# Side-chain substitutions in a minibinder against HmuV

The target is the hemin import ATP-binding protein HmuV from Piscirickettsiaceae.

Target sequence: MNRIQCRNLGFNVDKKQLLQDVTADFVGGQVNVILGQNGAGKSTLLKLLAKSLHSSSGSIQWQGQSLQAISLPQLALQRAVVEQQQAMQFDFSVRQLASLGLEIQFGSELLEAYQHSADFDGLLYEILRVCDLTDFAERSVLSLSGGEFKRAHLARALAQIWPVEQVQQESPDFSGKWLLLDEWNAALDMRHQQCFALLLREWCRQGLGVIMVLHDLPLAQQLADRVLLLKDGAVFAEGGAQNVLQQQTLEQGLQMQLQSVTQNGKAYFLPKF

Starting binder sequence: GLKEQILRVVEEIKANPDQLEGARQAVLGLRHLSLQAGNKRGVKMTEEFMDIVVDFFEEKISFDELSERAEELVREN

Backbone model:
Amino acid sequence: MNRIQCRNLGFNVDKKQLLQDVTADFVGGQVNVILGQNGAGKSTLLKLLAKSLHSSSGSIQWQGQSLQAISLPQLALQRAVVEQQQAMQFDFSVRQLASLGLEIQFGSELLEAYQHSADFDGLLYEILRVCDLTDFAERSVLSLSGGEFKRAHLARALAQIWPVEQVQQESPDFSGKWLLLDEWNAALDMRHQQCFALLLREWCRQGLGVIMVLHDLPLAQQLADRVLLLKDGAVFAEGGAQNVLQQQTLEQGLQMQLQSVTQNGKAYFLPKF
Amino acid sequence: GLKEQILRVVEEIKANPDQLEGARQAVLGLRHLSLQAGNKRGVKMTEEFMDIVVDFFEEKISFDELSERAEELVREN
């Protein structure tokens, strides 16, 4: 089964319960969106799914296997994470940063043999090209704008899960691969947000599972196949996007007033001022 | 140098003990630099350091044990 499943998931820091009894499914080949107010537990949940944190109670199953039984090296070949903030930086070029993603797929002995090969270079170029970074390849990541920096880390994450064993295919097959994104659209201009949203949708059609934290409701409404709406560390609503992304549900779960704009028979929600 | 950078990563882990992805990226960065320099001992050192870091984030060892093993790794190389 191509799913990540939470069952009665809880997480505490000291005596504070940050997540409480979270039961939810995330479906591969689909865009799964986590919504909620700040402090609702969205980033904490994403870290638990990535095995960056360990739950206090409950369980996570990853493709039918207990997450606890999957080693971090094995997991790194199945999923990549782009966090809201990047803690550590080296003075790498954009090319070098993306190369780190691809290099995680190889042991050092294989890298000594393959890192200068035309095949390795070709894969790296393709990854930079789809992220619109070929003109920036030799630029220092320390010199980038926030949007350029985010694109470089998306390239690194994509390289980590790129199906390198299928080099002869014109389209990558991302079956069994997952991308976990914490506000990936922050700091990107609208053109790049559009470009990456379309790529993510295409890669989901090619098997990629995507779990993302968003705050932009119209973007969530256009991208999401499934939605988990968190409130105060618990599941407020979960399911198909069309069922969860309803005005009353969103107003109650996000504790805000919304107005709607109808386009082609579909209502989009904006904050009411 | 490499030894100094390994110990710096240990300090960053202390400050940010829930930043698995950042810690892994830092160690992979050190491996990449060692590979580019042809420093085969450094490549092995960074792979051993990665094992220590992974053990910490899998909760197999404490931070104090991570720090001790990292210092020993640096001292022996």

All structures and binding outcomes described here are computed predictions, with no laboratory measurement behind them.

## 1. Gln19Met and Leu28Ala

The binder's loop residue Gln19 grazes target Lys47, Glu83 and Ala87, while its Leu28, in helix 2, rests against target Ile104. With both replaced, the modelled interaction gets weaker.

Met19 settles against target Ala87, but Ala28 only brushes target Leu100, and binder Glu47 loses its hydrogen bond to the backbone of target Ser108. Removing the leucine's hydrophobic bulk is a plausible cause, although the two substitutions cannot be separated.

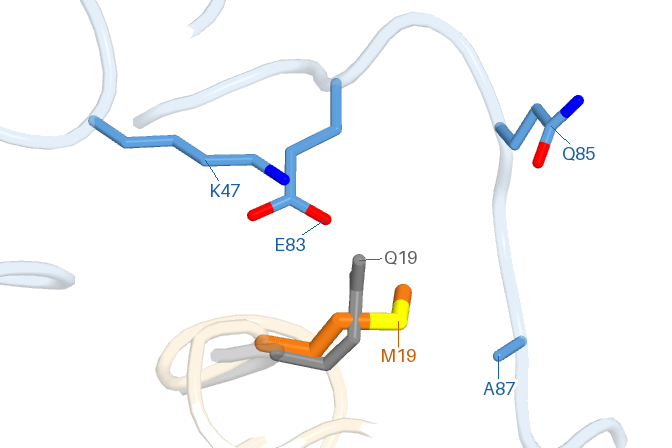
Gln19Met beside target Lys47, Glu83, Gln85 and Ala87, with the old side chain gray, the new one orange and target residues blue. These views use one predicted model apiece and draw its polar contacts as dashes; the text counts only contacts that most of the models share.

## 2. Leu20Val and Glu59Arg

Binder Leu20, in helix 2, lies against target Ser52 and Leu72, and the binder's loop residue Glu59 meets target His54. Predicted binding is essentially unchanged, so the starting design stays.

Both new side chains keep the same partners. Position 20 appears to tolerate a smaller hydrophobic residue, and position 59 a reversal of charge.

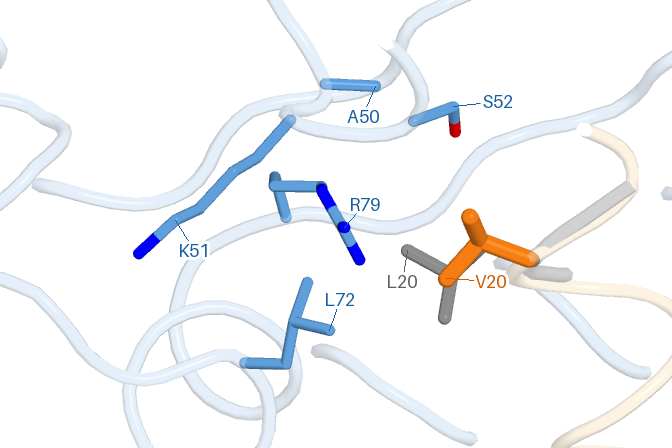
Leu20Val with target Ser52, Leu72 and Arg79.

## 3. Glu21Lys and His32Ser

In the binder's helix 2, Glu21 forms a salt bridge with target Arg79 and touches Val81 and Glu83. Binder His32 sits against target Phe92, Leu100 and Glu103, hydrogen-bonding to the last. The predicted effect is strongly negative.

The variant cannot be placed reliably on the target. Lysine would face a like charge at Arg79, and serine is probably too short to replace the histidine's contacts; either could be responsible.

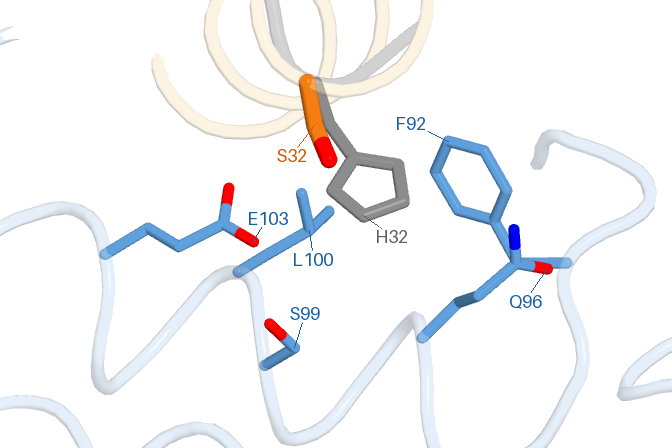
His32Ser, overlaid on the earlier pose, with target Phe92, Leu100 and Glu103.

## 4. Leu20Lys

This variant changes only binder Leu20, the neighbor of target Ser52 and Leu72. Predicted binding is sharply reduced.

No dependable binding geometry emerges. Since valine is tolerated here, the likely problem is the cost of stripping water from a charged group beside Leu72.

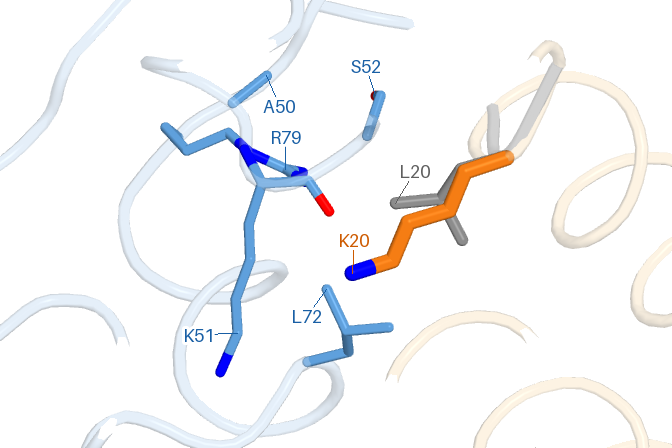
Leu20Lys, overlaid on the earlier pose, with target Lys51, Ser52, Leu72 and Arg79.

## 5. Glu12Gln and Glu21Tyr

Binder Glu12, in helix 1, contacts target Met88, and binder Glu21 pairs with target Arg79. The modelled interaction becomes much weaker.

Gln12 keeps the Met88 contact. Tyr21 spreads over more of the target, hydrogen-bonding to Arg79 and the backbone of Ala50, but it cannot form a salt bridge. The added contacts may be a poor exchange for that charge pair, though Gln12 could also contribute.

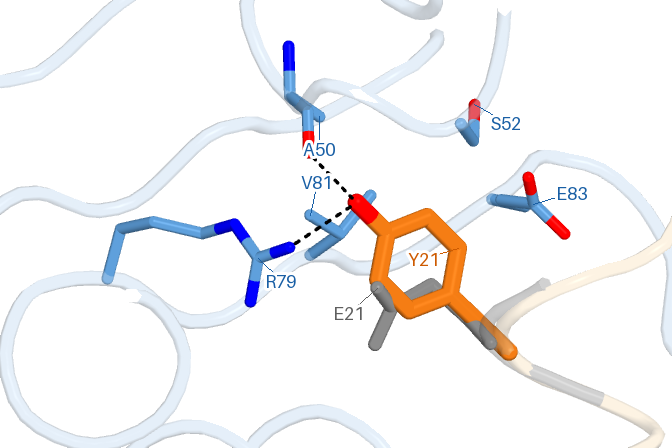
Glu21Tyr among target Ala50, Ser52, Arg79, Val81 and Glu83.

## 6. Lys40Tyr

Lys40, in the binder's helix 3, makes only glancing contact with target Glu112. Replacing it has a large negative effect on predicted binding.

The variant's position on the target is uncertain. Lysine may supply a longer-range attraction to Glu112, but so slight a contact does not explain the size of the loss.

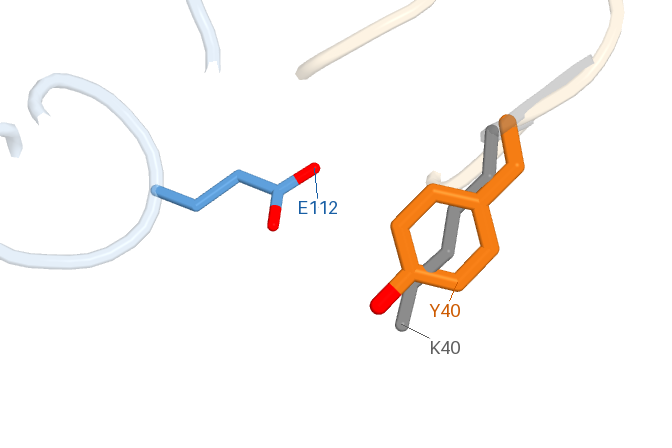
Lys40Tyr, overlaid on the earlier pose, near target Glu112.

## 7. Arg24Leu and Glu47Pro

Binder Arg24, in helix 2, skims target Leu72, Pro73, Ala76 and Ile104. Binder Glu47, in helix 3, hydrogen-bonds to both the side chain and backbone of target Ser108. Predicted binding is greatly reduced.

There is no trustworthy pose to inspect. Proline is the likelier cause, because it tends to break helices and cannot make the glutamate's hydrogen bonds, but Leu24 is not tested alone.

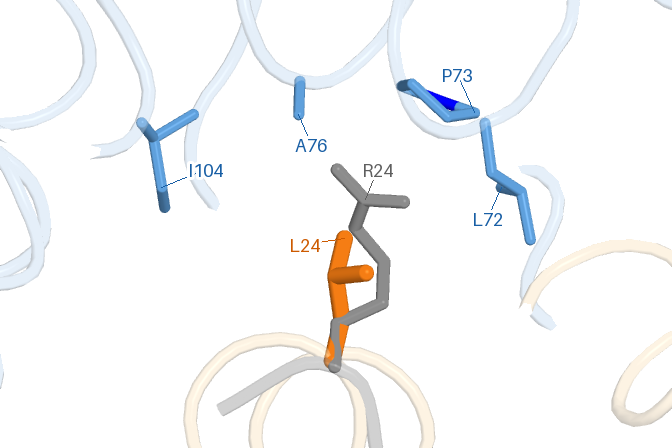
Arg24Leu with target Leu72, Pro73, Ala76 and Ile104.

## 8. His32Lys and Glu47Thr

Binder His32 and Glu47 supply hydrogen bonds to target Glu103 and Ser108, respectively. Exchanging both makes the modelled interaction far weaker.

Again the binder finds no well-defined placement. Lysine could in principle pair with Glu103, but it lacks a ring to lay against target Phe92 and Leu100, and threonine may fall short of Ser108.

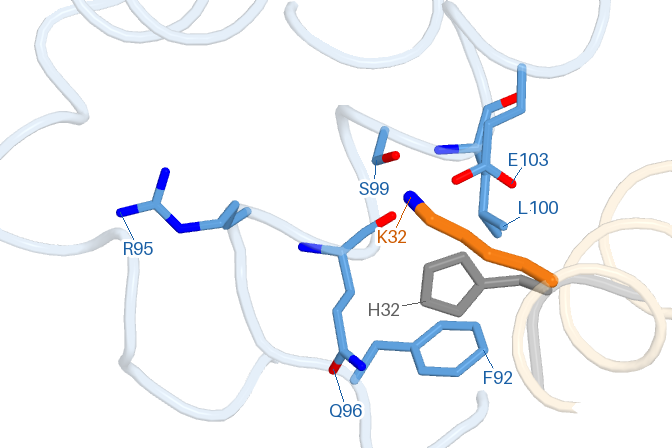
His32Lys, overlaid on the earlier pose, with target Phe92, Arg95, Leu100 and Glu103.

## 9. Leu33Lys

Leu33, in the binder's helix 2, leans on target Phe92. Predicted binding is improved, and this variant becomes the best design so far.

Lys33 only lightly touches target Asp91 and Phe92. A positive charge near the aspartate may be worth more than the leucine's packing. The contrast with Leu20Lys shows how much the same exchange depends on its surroundings.

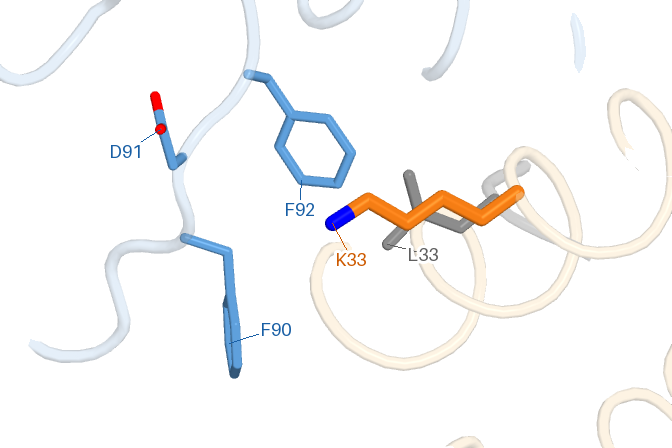
Leu33Lys beside target Phe90, Asp91 and Phe92.

## 10. Asp18Gln

In the design now carrying Lys33, the binder's loop residue Asp18 forms a salt bridge with target Lys47. The predicted effect is about neutral, and the substitution is not kept.

Gln18 gives up the bridge and lies against target Leu53. Either the new contact compensates, or this charge pair contributes little, as is common for salt bridges exposed to water.

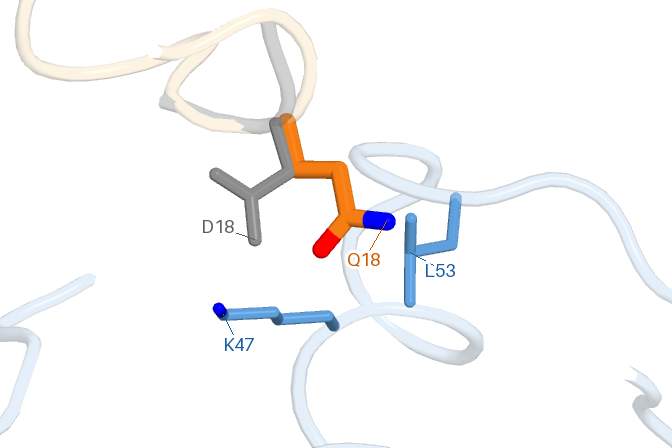
Asp18Gln with target Lys47 and Leu53.

## 11. Glu12Met and Val43Ser

Binder Glu12 touches target Met88, while binder Val43, in helix 3, just reaches target Ser108. The modelled interaction stays about as strong, and neither substitution is carried forward.

Met12 contacts both Met88 and Phe90 of the target, and Ser43 remains marginal. The added hydrophobic contact brings no evident net gain.

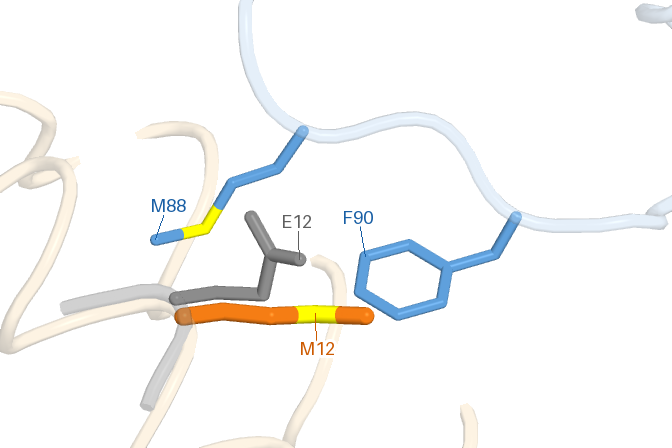
Glu12Met with target Met88 and Phe90.

## 12. Gln25Phe and Arg31Tyr

On the binder's helix 2, Gln25 lies against target Arg156, and Arg31 hydrogen-bonds to the backbone of target Glu103 and Phe106. Predicted binding is reduced.

Phe25 reaches target Leu100 and Ile104 as well as Arg156, but Tyr31 scarcely meets Glu103. Binder Leu35 and Gln36 also lose their contacts with target Leu111 and Gln115. The lost backbone hydrogen bonds and the loosening nearby may outweigh whatever the phenylalanine adds.

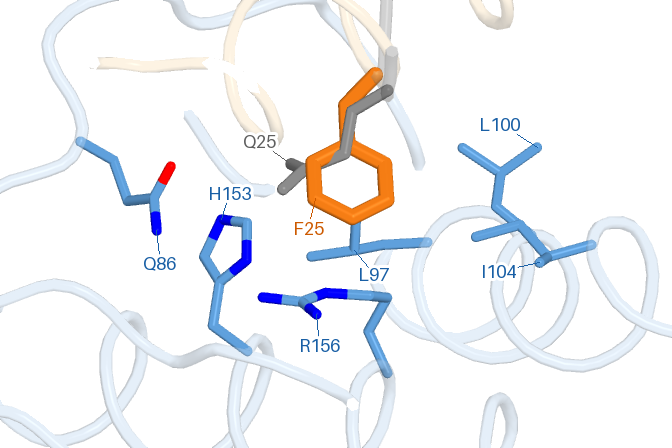
Gln25Phe with target Leu97, Leu100, Ile104, His153 and Arg156.

## 13. Arg24Met and Gln25Phe

Binder Arg24 brushes target Ala76 and Ile104, and binder Gln25 again starts against target Arg156. The modelled interaction gets stronger, so both substitutions join Lys33 in the best design so far.

Met24 keeps the same faint contacts, while Phe25 fits against target Leu100, Arg156 and Gln160. The ring may suit this partly nonpolar patch, and methionine removes a charge from beside hydrophobic residues. Neither is tested alone, so the contrast with variant 12 could reflect keeping Arg31, gaining Met24, or both.

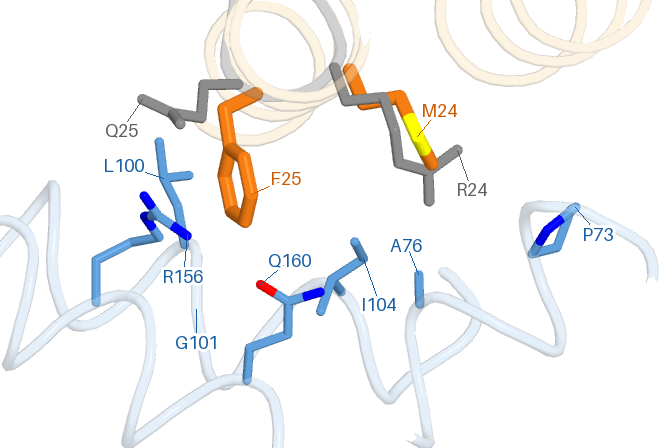
Gln25Phe and Arg24Met with target Ala76, Leu100, Ile104, Arg156 and Gln160.

## 14. Gln19Asp

In the best design so far, binder Gln19 rests on target Ala87. The predicted effect of the substitution is negative.

Asp19 has no lasting partner, and the binder shifts. It gains contacts with target His54 and Pro73 but loses the Lys47 salt bridge and contacts with Met88 and Ser52. Repulsion from target Glu83, near this position in the starting design, is one possible cause.

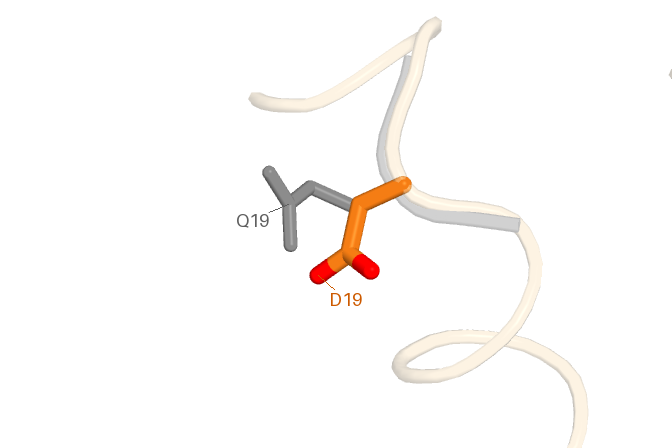
Gln19Asp, with the old binder overlaid on the new pose and no target residue close enough to draw.

## 15. Leu20Tyr and Glu48Lys

Binder Leu20 still touches target Ser52 and Leu72, whereas Glu48, in the binder's helix 3, has no consistent target contact. Predicted binding improves, and both substitutions are kept.

The binder moves, and Tyr20 lies across target Leu72, Pro73, Ala76 and Ile104. Binder Met24 closes on Ile104, and binder Asp18 and Glu21 gain hydrogen bonds to target His54 and Gln160. The links to target Lys47, Ala87 and Met88 are lost. A broad ring covering a hydrophobic patch is the likely explanation, although Lys48, still without a partner, could act through its charge.

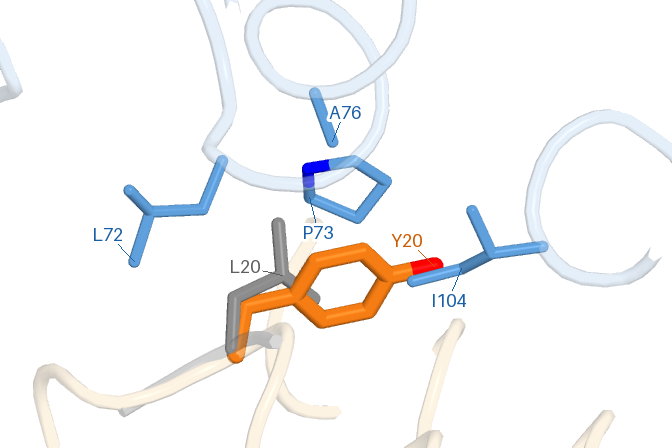
Leu20Tyr, with the old binder overlaid on the new pose, beside target Leu72, Pro73, Ala76 and Ile104.

## 16. Glu21Phe and Glu58Lys

Binder Glu21 now engages both Arg79 and Gln160 of the target, and binder Glu58, in helix 3, touches target Pro73. This pair weakens the modelled interaction.

Lys58 keeps the Pro73 contact. Phe21 trades the salt bridge and hydrogen bond for packing against target Ile104 and Arg156, while binder Tyr20 and Phe25 both lose Ile104. The new ring probably competes for a surface that is already covered.

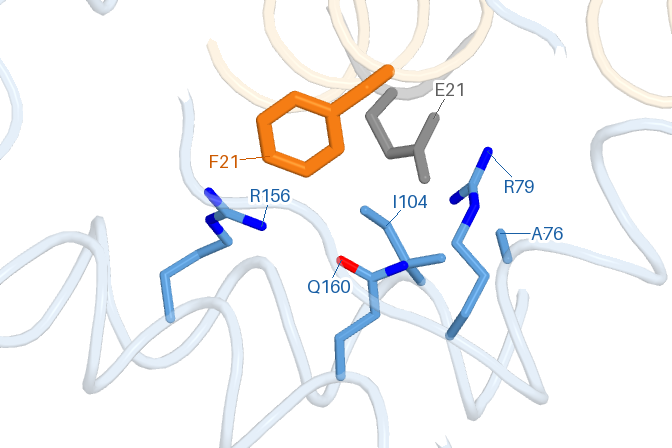
Glu21Phe with target Arg79, Ile104, Arg156 and Gln160.

## What the predictions favor

The best design overall is variant 15, which carries Leu20Tyr, Arg24Met, Gln25Phe, Leu33Lys and Glu48Lys. Its predicted binding is greatly improved over the start, and its interface is modelled with confidence.

Final binder sequence: GLKEQILRVVEEIKANPDQYEGAMFAVLGLRHKSLQAGNKRGVKMTEKFMDIVVDFFEEKISFDELSERAEELVREN

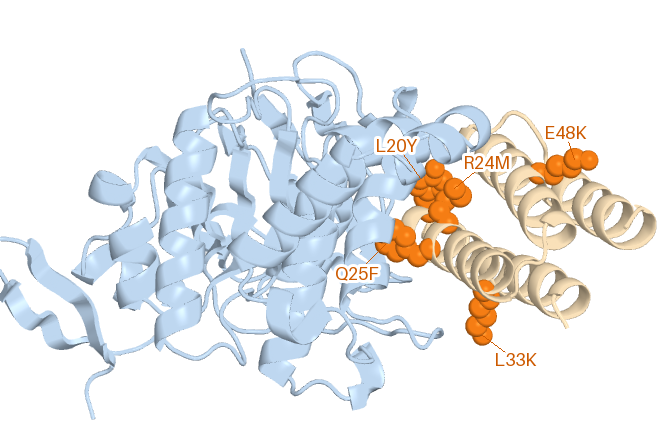
The whole final complex, with the target pale blue, the binder pale orange and the side chains that differ from the start as orange spheres.

The predictions favor a binder whose helix 2 presents a broad hydrophobic face. Binder Tyr20 covers the target's Leu72, Pro73, Ala76 and Ile104, while binder Met24, Phe25 and Leu28 extend that face over target Ile104 and Leu100. From helix 3, binder Val54 and Phe57 add packing around target Pro73.

They also favor specific polar side chains around this face: Glu21 for target Arg79 and Gln160, His32 for target Glu103, and Arg31, which in the final pose hydrogen-bonds to target Gln115. Every variant that replaces one of these, or binder Glu47 beside target Ser108, has reduced predicted binding, though always with a second substitution present. Single substitutions support lysine at binder positions 33 and 40, each near an acidic target residue when tested.

The predictions disfavor lysine at binder position 20, aspartate at 19, tyrosine at 40 and, probably, proline within helix 3. Aromatic rings appear useful where they cover available nonpolar surface, as at positions 20 and 25, and costly where they displace a well-placed charged side chain, as at 21 and 31.